# Side-chain swaps in a nanobody against a DinB protein

The target is a DinB superfamily protein from the Terrabacteria group, possibly a single domain of it. The site combines helices and loops, with aromatic, polar and charged side chains.

Target sequence: MKATQLSIDTLDRARERFLETLEEMTLDEANTMPQPLIKSVTWLIWHTSRTIDYQISNLAGLSPVWFDGHKEAFRLDLPDDTEDWKHTPQEAAKVIAPSKEVLINYLNAAITRTHNYLENLPEESLSDIIDTSWTPAVTRQVRIVSTIDDAVMHSGQAVYSKRLVLGH

Starting nanobody (VHH): QVKLQQSGGGLVQPGGSLRLSCAASESISGNVSLGWYRQAPGNQRELVATINSLGSTYYADSVKGRFTISRDNAKNTVYLQMNNLEPGDTAVYYCNLLKWSSPFKVDFYWGQGTQVTVSS

Here is the predicted structure of the unmutated complex.
Amino acid sequence: MKATQLSIDTLDRARERFLETLEEMTLDEANTMPQPLIKSVTWLIWHTSRTIDYQISNLAGLSPVWFDGHKEAFRLDLPDDTEDWKHTPQEAAKVIAPSKEVLINYLNAAITRTHNYLENLPEESLSDIIDTSWTPAVTRQVRIVSTIDDAVMHSGQAVYSKRLVLGH
Amino acid sequence: QVKLQQSGGGLVQPGGSLRLSCAASESISGNVSLGWYRQAPGNQRELVATINSLGSTYYADSVKGRFTISRDNAKNTVYLQMNNLEPGDTAVYYCNLLKWSSPFKVDFYWGQGTQVTVSS
Repeated sequence: MKATQLSIDTLDRARERFLETLEEMTLDEANTMPQPLIKSVTWLIWHTSRTIDYQISNLAGLSPVWFDGHKEAFRLDLPDDTEDWKHTPQEAAKVIAPSKEVLINYLNAAITRTHNYLENLPEESLSDIIDTSWTPAVTRQVRIVSTIDDAVMHSGQAVYSKRLVLGH
Repeated sequence: QVKLQQSGGGLVQPGGSLRLSCAASESISGNVSLGWYRQAPGNQRELVATINSLGSTYYADSVKGRFTISRDNAKNTVYLQMNNLEPGDTAVYYCNLLKWSSPFKVDFYWGQGTQVTVSS
């Protein structure tokens, strides 16, 4: 079994968790922050999709899929360079999807980009150093793992956010 | 928040040259990846060139040999030197910065856009 297949399988589990979580909610519930410090399911899916999209597209030498219709579909009242990790409650509350399909479409597009990248990636390139600004230096595999880890983490957070919003 | 301030651009004849600049409000000497993208009317935004923290560059096939991305870390500025411009290079050009605050956390920043028009 290839290391890249383990990454694909792990990412696909995170996607399944997001989609199951979202399926159990109305759009308004998904758009709801349960508390000022707790992101909505919409925010979690959007943020995760952006992280996958930008990190994997950068590794692949491609433009983010965000600009392939998804920006227009979301129509967010936030700049493209909003700092997800540093959102105030007010900024996070502005992450509103107009439909569940808009969320699903962007998540799937980002993950499809990732499947294509990983399926065509030579396994020997996983050890390539891509960033020397850190100690230890960041390899391609470390950046890939960080992308997958972010998705898994936020998919778990989405289950908790759903439970807070739904009360069960 | 990193701010990216673009300058340069304008109207130029085919065969001409322009240099685009993008000044960052924070140091670019560390954990960043820099790029230039462009979007023509009715088209999707496309990657033009990137330069990573190692200094490795990538260019879209349509601009190879004509465009050069470079960075001046002392001035916190990334450049796109565009030579032998063609009408097909007409677009709004955007600089982009990916900044890692840890090996695992990334933020993305965009410049405001700079119009480049190559009139035939």

All structures and outcomes here are computed, and none has been measured. Numbering runs sequentially along each chain, without an antibody scheme. Every swap is in the binder, and each mutant is compared with its parent, the best design so far.

## S53->G

S53, in CDR2, hydrogen-bonds to target D131. If you make S53->G, predicted binding stays about the same, and the parent is kept. Glycine only grazes target T132, and binder N31 loses its hydrogen bond to target S133. Both bonds appear dispensable.

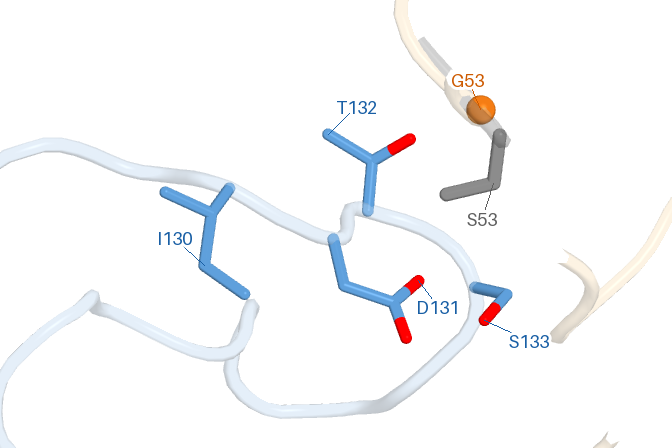
S53->G near target I130, D131, T132 and S133, with the old side chain gray, the new one orange and target residues blue. The close-ups each come from a single predicted structure, whose polar contacts are dashed; the text follows the consensus of the predictions, so the two can differ.

## D107->I

D107, in CDR3, rests against target E83 despite their like charges. For this binder, D107->I hinders predicted binding and is dropped. The mutant has no reliable pose. Removing a repulsion might seem helpful, but a hydrophobic side chain may suit this acidic loop even less.

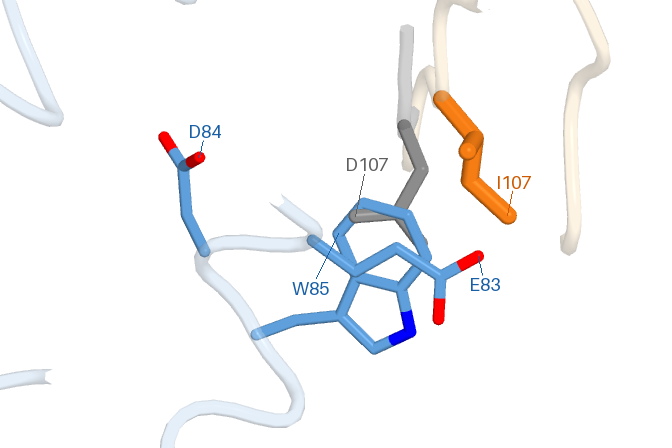
D107->I near target E83, D84 and W85.

## K105->S

K105, in CDR3, lies against target W85. The model suggests that K105->S leaves affinity roughly where it was, so lysine stays. Serine hardly reaches the tryptophan, implying that this packing contributes little.

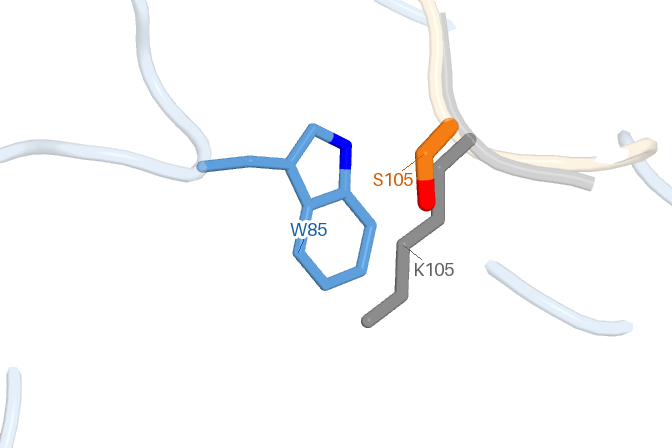
K105->S beside target W85.

## K99->R + F104->V

In CDR3, K99 has no steady target contact, and F104 touches target S146. With both swaps, predicted binding goes up, and this mutant becomes the parent.

R99 also lacks a steady contact, while V104 still meets target S146. Binder L47 gains packing on target S63, but binder S53 loses its bond to target D131, and binder W100 leaves target W134. A smaller residue at 104 may seat the loop better, though neither swap is tested alone.

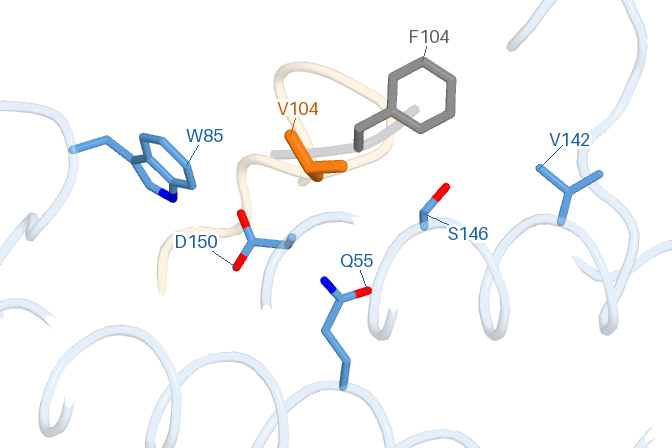
F104->V among target Q55, W85, V142, S146 and D150.

## S102->L

S102, in CDR3, just brushes target W134. This swap greatly hinders predicted binding and is discarded. No dependable pose emerges. So light a contact explains little, but the loop may need serine's small size or conformational preferences.

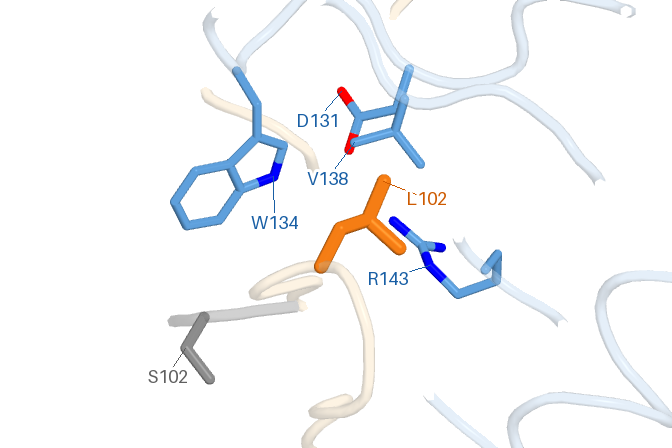
S102->L laid onto the parent's pose, near target D131, W134, V138 and R143.

## F108->H

F108, in CDR3, packs against target R50 and Y54. The model suggests that F108->H leaves affinity about where it was, and the parent stands. The binder adopts a different pose, with histidine hydrogen-bonding to target S63 and touching target F67. Similar outcomes can thus hide different interfaces.

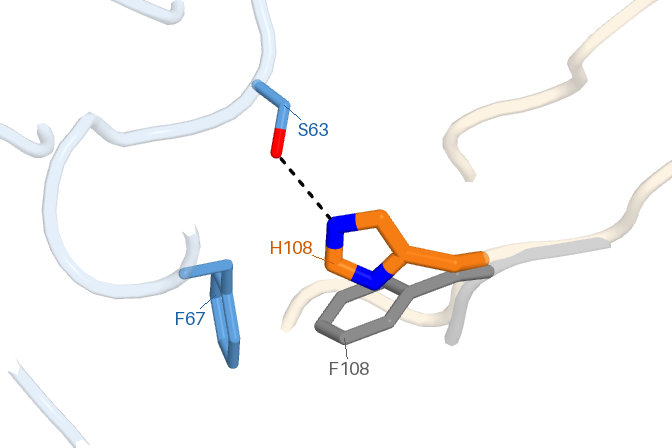
F108->H with the parent laid onto the new pose, near target S63 and F67.

## F108->V

The same phenylalanine, against target R50 and Y54, now becomes valine. If you make F108->V, predicted binding goes up, giving a new parent.

Valine keeps only the contact with target Y54. Backbone hydrogen bonds appear from binder P103 to target R143 and from binder V106 to target W85, although binder D107 nears the like charge of target D84. Losing the ring probably lets CDR3 settle closer.

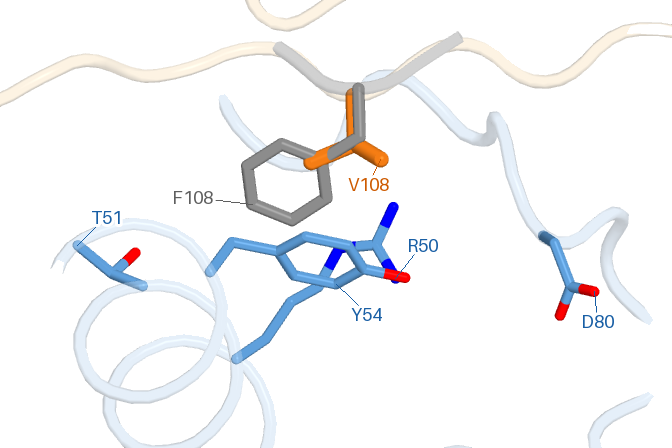
F108->V among target R50, T51, Y54 and D80.

## N31->R + S33->P

In CDR1, N31 touches target S133, and S33 hydrogen-bonds to target N58. The pair severely hinders predicted binding and is rejected. There is no trustworthy pose to inspect. Arginine could be repelled by target R143, while proline removes a hydroxyl and constrains the backbone; either could be responsible.

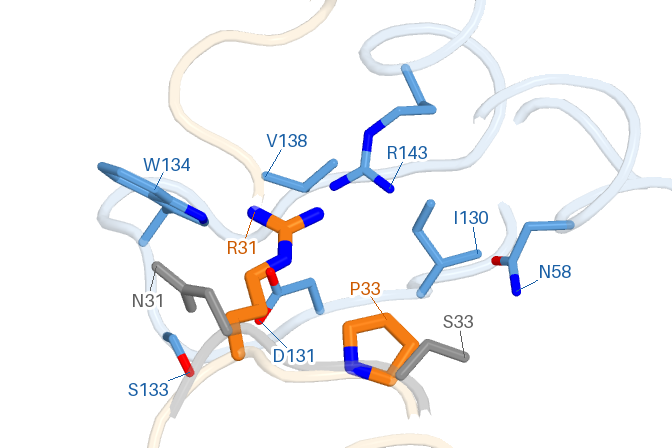
N31->R + S33->P laid onto the parent's pose, near target N58, D131, S133, W134 and R143.

## V104->L + V108->P

V104 contacts target S146 and D150, and V108 contacts target Y54. The model suggests that these swaps leave affinity far lower than before, so both valines stay.

L104 moves to target T51 and W85, and P108 makes no steady contact. Binder W100 loses its packing on target Q55, and binder P103 its bond to target R143. CDR3 seems displaced, perhaps by proline's rigidity, though leucine may contribute.

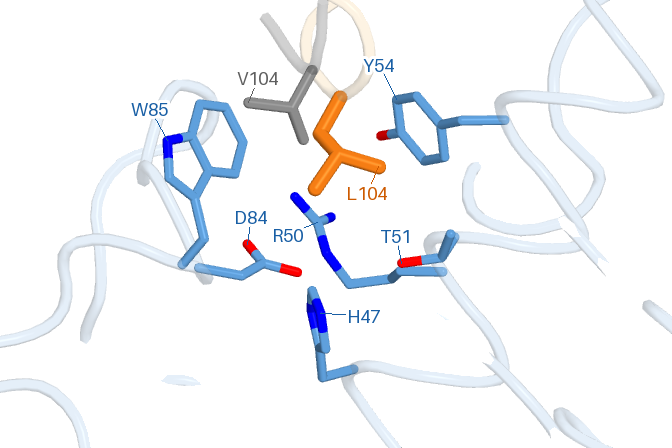
V104->L with the parent laid onto the new pose, near target R50, T51, Y54 and W85.

## Y109->A

Y109, in CDR3, packs on target D81 and E83 and hydrogen-bonds to the latter. If you make Y109->A, predicted binding falls sharply, and tyrosine is retained. The mutant finds no convincing pose. Alanine lacks both ring and hydroxyl, which together probably anchor the binder on this acidic loop.

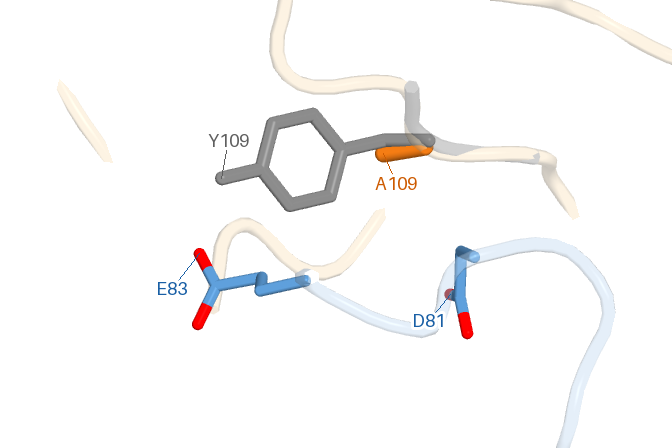
Y109->A laid onto the parent's pose, beside target D81 and E83.

## S33->N

S33 hydrogen-bonds to target N58. For this binder, S33->N hinders predicted binding, so serine remains. Asparagine bonds to the same partner, but binder V106 loses its backbone bond to target W85. The larger side chain may nudge the binder out of register.

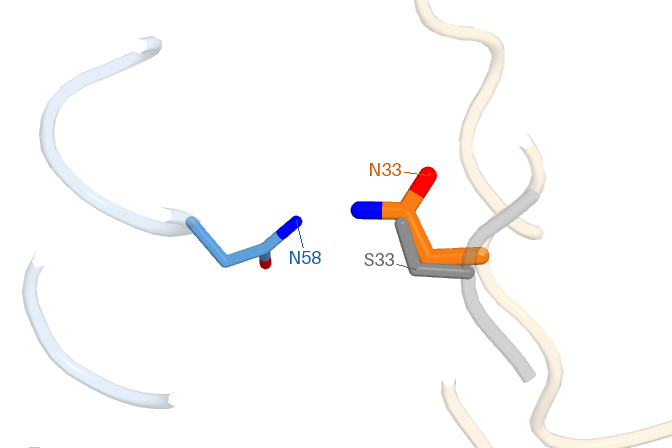
S33->N beside target N58.

## V106->W + V108->F

V106 packs on target Q55 and makes a backbone hydrogen bond to target W85; V108 sits on target Y54. The model suggests that the pair leaves affinity much lower than before, and the parent is unchanged.

W106 keeps valine's contacts and spreads across target R50, T51, Y54 and W85, hydrogen-bonding to T51. F108 stays on target Y54. However, binder R45 loses target S63 and F67, and binder P103 loses its bond to target R143. The two rings may prop the interface open, and returning to F108 undoes an earlier gain.

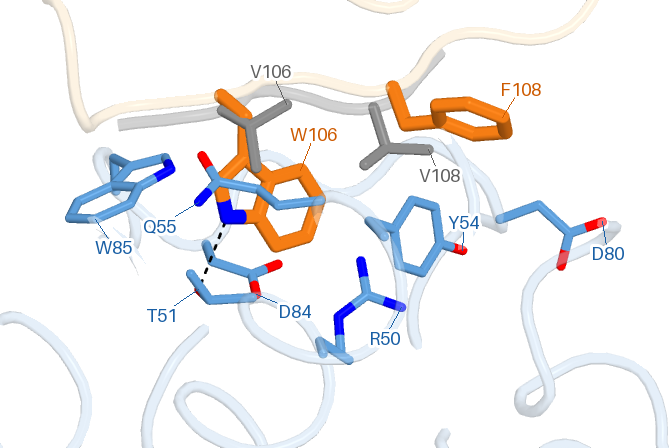
V106->W + V108->F among target R50, T51, Y54, Q55 and W85.

## Y58->N

Binder Y58, in CDR2, packs on target G61 and hydrogen-bonds to its backbone. If you make Y58->N, predicted binding goes up, and the swap is carried forward. Asparagine only skims target G61. Packing is also lost between binder Y37 and target P64, and between binder W100 and target Q55. The contacts do not explain this gain.

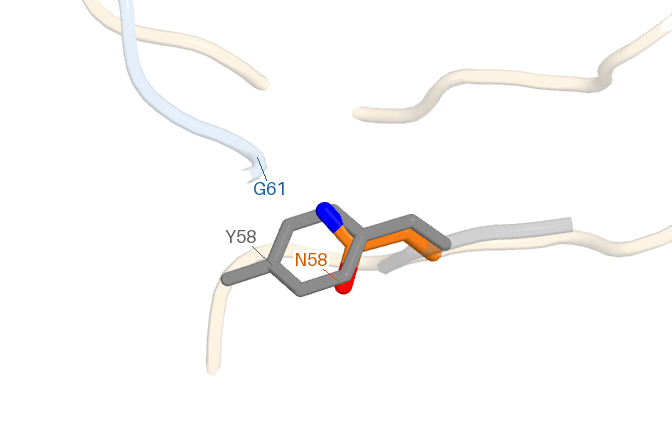
Y58->N beside target G61.

## S101->G + S102->T

Both CDR3 serines touch target W134 only lightly. Swapping them strongly hinders predicted binding, and neither change is kept. The pose becomes uncertain. Glycine may loosen the loop, or threonine may crowd position 102, as leucine might have done.

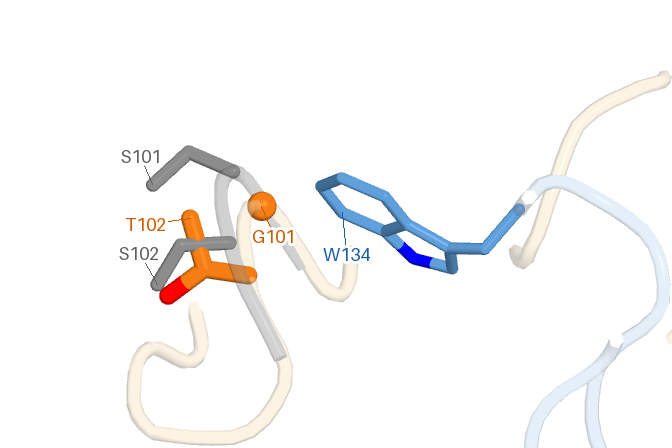
S101->G + S102->T near target W134.

## G30->R

G30, in CDR1, makes a backbone hydrogen bond to target S133. The model suggests that G30->R leaves affinity essentially where it was, so glycine stays. Arginine packs on target S133 and bonds to its backbone. Binder Y37, L47 and N58 also gain contacts, with target P64, S63 and G61 respectively, yet without a clear benefit.

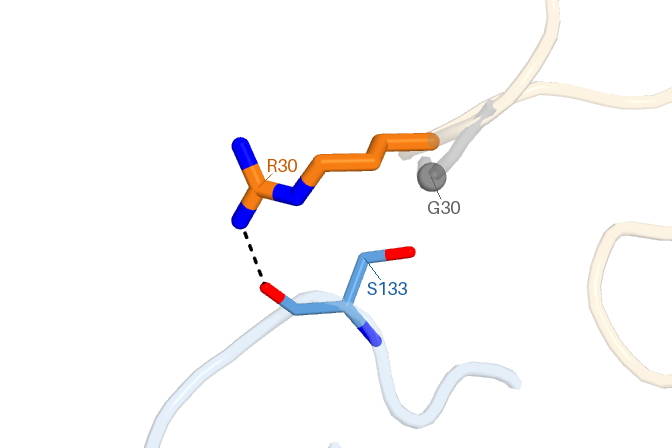
G30->R beside target S133.

## S53->R

In the current parent, S53 is in faint contact with target I130, D131 and T132. If you make S53->R, predicted binding drops steeply, and the mutant is set aside.

Arginine merely grazes target T132 and S133, forming no salt bridge with target D131. Binder L54 loses target I130 and T132, and binder L47 loses target L62. Since glycine was tolerated, the likely problem is bulk or charge disturbing the neighboring packing.

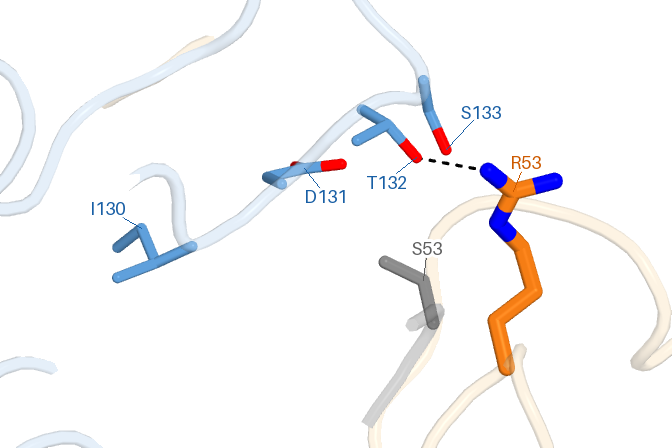
S53->R near target I130, D131, T132 and S133.

## N31->D + V106->I

N31 rests on target S133, while V106 touches target Q55 and bonds through its backbone to target W85. For this binder, the pair helps predicted binding and is adopted.

D31 forms a salt bridge with target R143 and hydrogen-bonds to target W134 and, through its own backbone, to target S133. These may outweigh its closeness to the like-charged target D131. I106 packs on target Y54 and Q55 but loses the backbone bond. Framework R45 gains a salt bridge with target D80, and L47 replaces it in bonding to target S63, while binder L47 and V104 lose target G61 and D150 respectively. Charge pairing and snugger packing could both contribute.

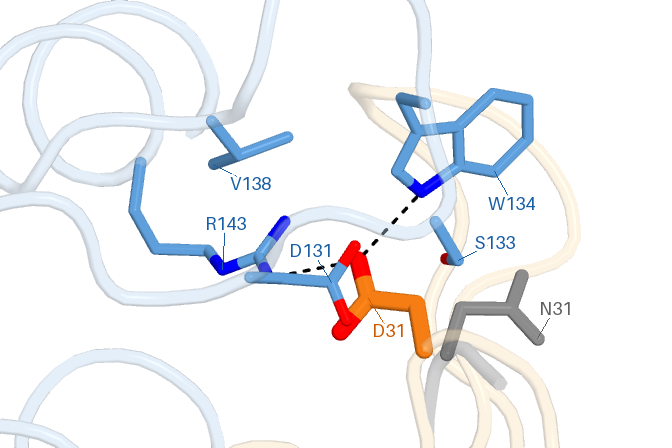
N31->D among target D131, S133, W134, V138 and R143.

## The resulting design

The best design carries N31->D + Y58->N + K99->R + F104->V + V106->I + F108->V. It is predicted to bind far better than the starting nanobody, with a confidently modelled interface.

Final sequence: QVKLQQSGGGLVQPGGSLRLSCAASESISGDVSLGWYRQAPGNQRELVATINSLGSTNYADSVKGRFTISRDNAKNTVYLQMNNLEPGDTAVYYCNLLRWSSPVKIDVYWGQGTQVTVSS

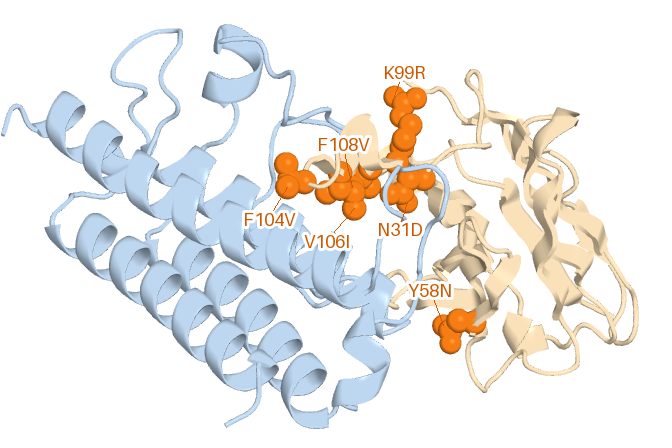
The final complex, with the target pale blue, the binder pale orange and side chains that differ from the start as orange spheres.

## What this target wants

The predictions favor a CDR3 with modest aliphatic side chains: valine at 108 and isoleucine at 106 against target Y54, and valine at 104 against target S146. Only the gain at 108 is isolated. They also favor tyrosine at 109 on target D81 and E83, and aspartate over isoleucine at 107.

In the other loops, they favor serine at 33 facing target N58, a small residue at 53, and asparagine over tyrosine at binder position 58. Aspartate at 31, paired with target R143, belongs to a favored double swap. Binder Y37, R45, L47, L54, W100 and W110 also carry the modelled interface, but are never varied. Positions 30 and 105 tolerate the swaps tried.

The predictions argue against replacing S102, putting arginine at 53, or placing large rings at both 106 and 108. Proline at 33 or 108 is suspect, though each comes with a second swap. Throughout, extra contacts at one residue seem to matter less than keeping the rest of the interface seated.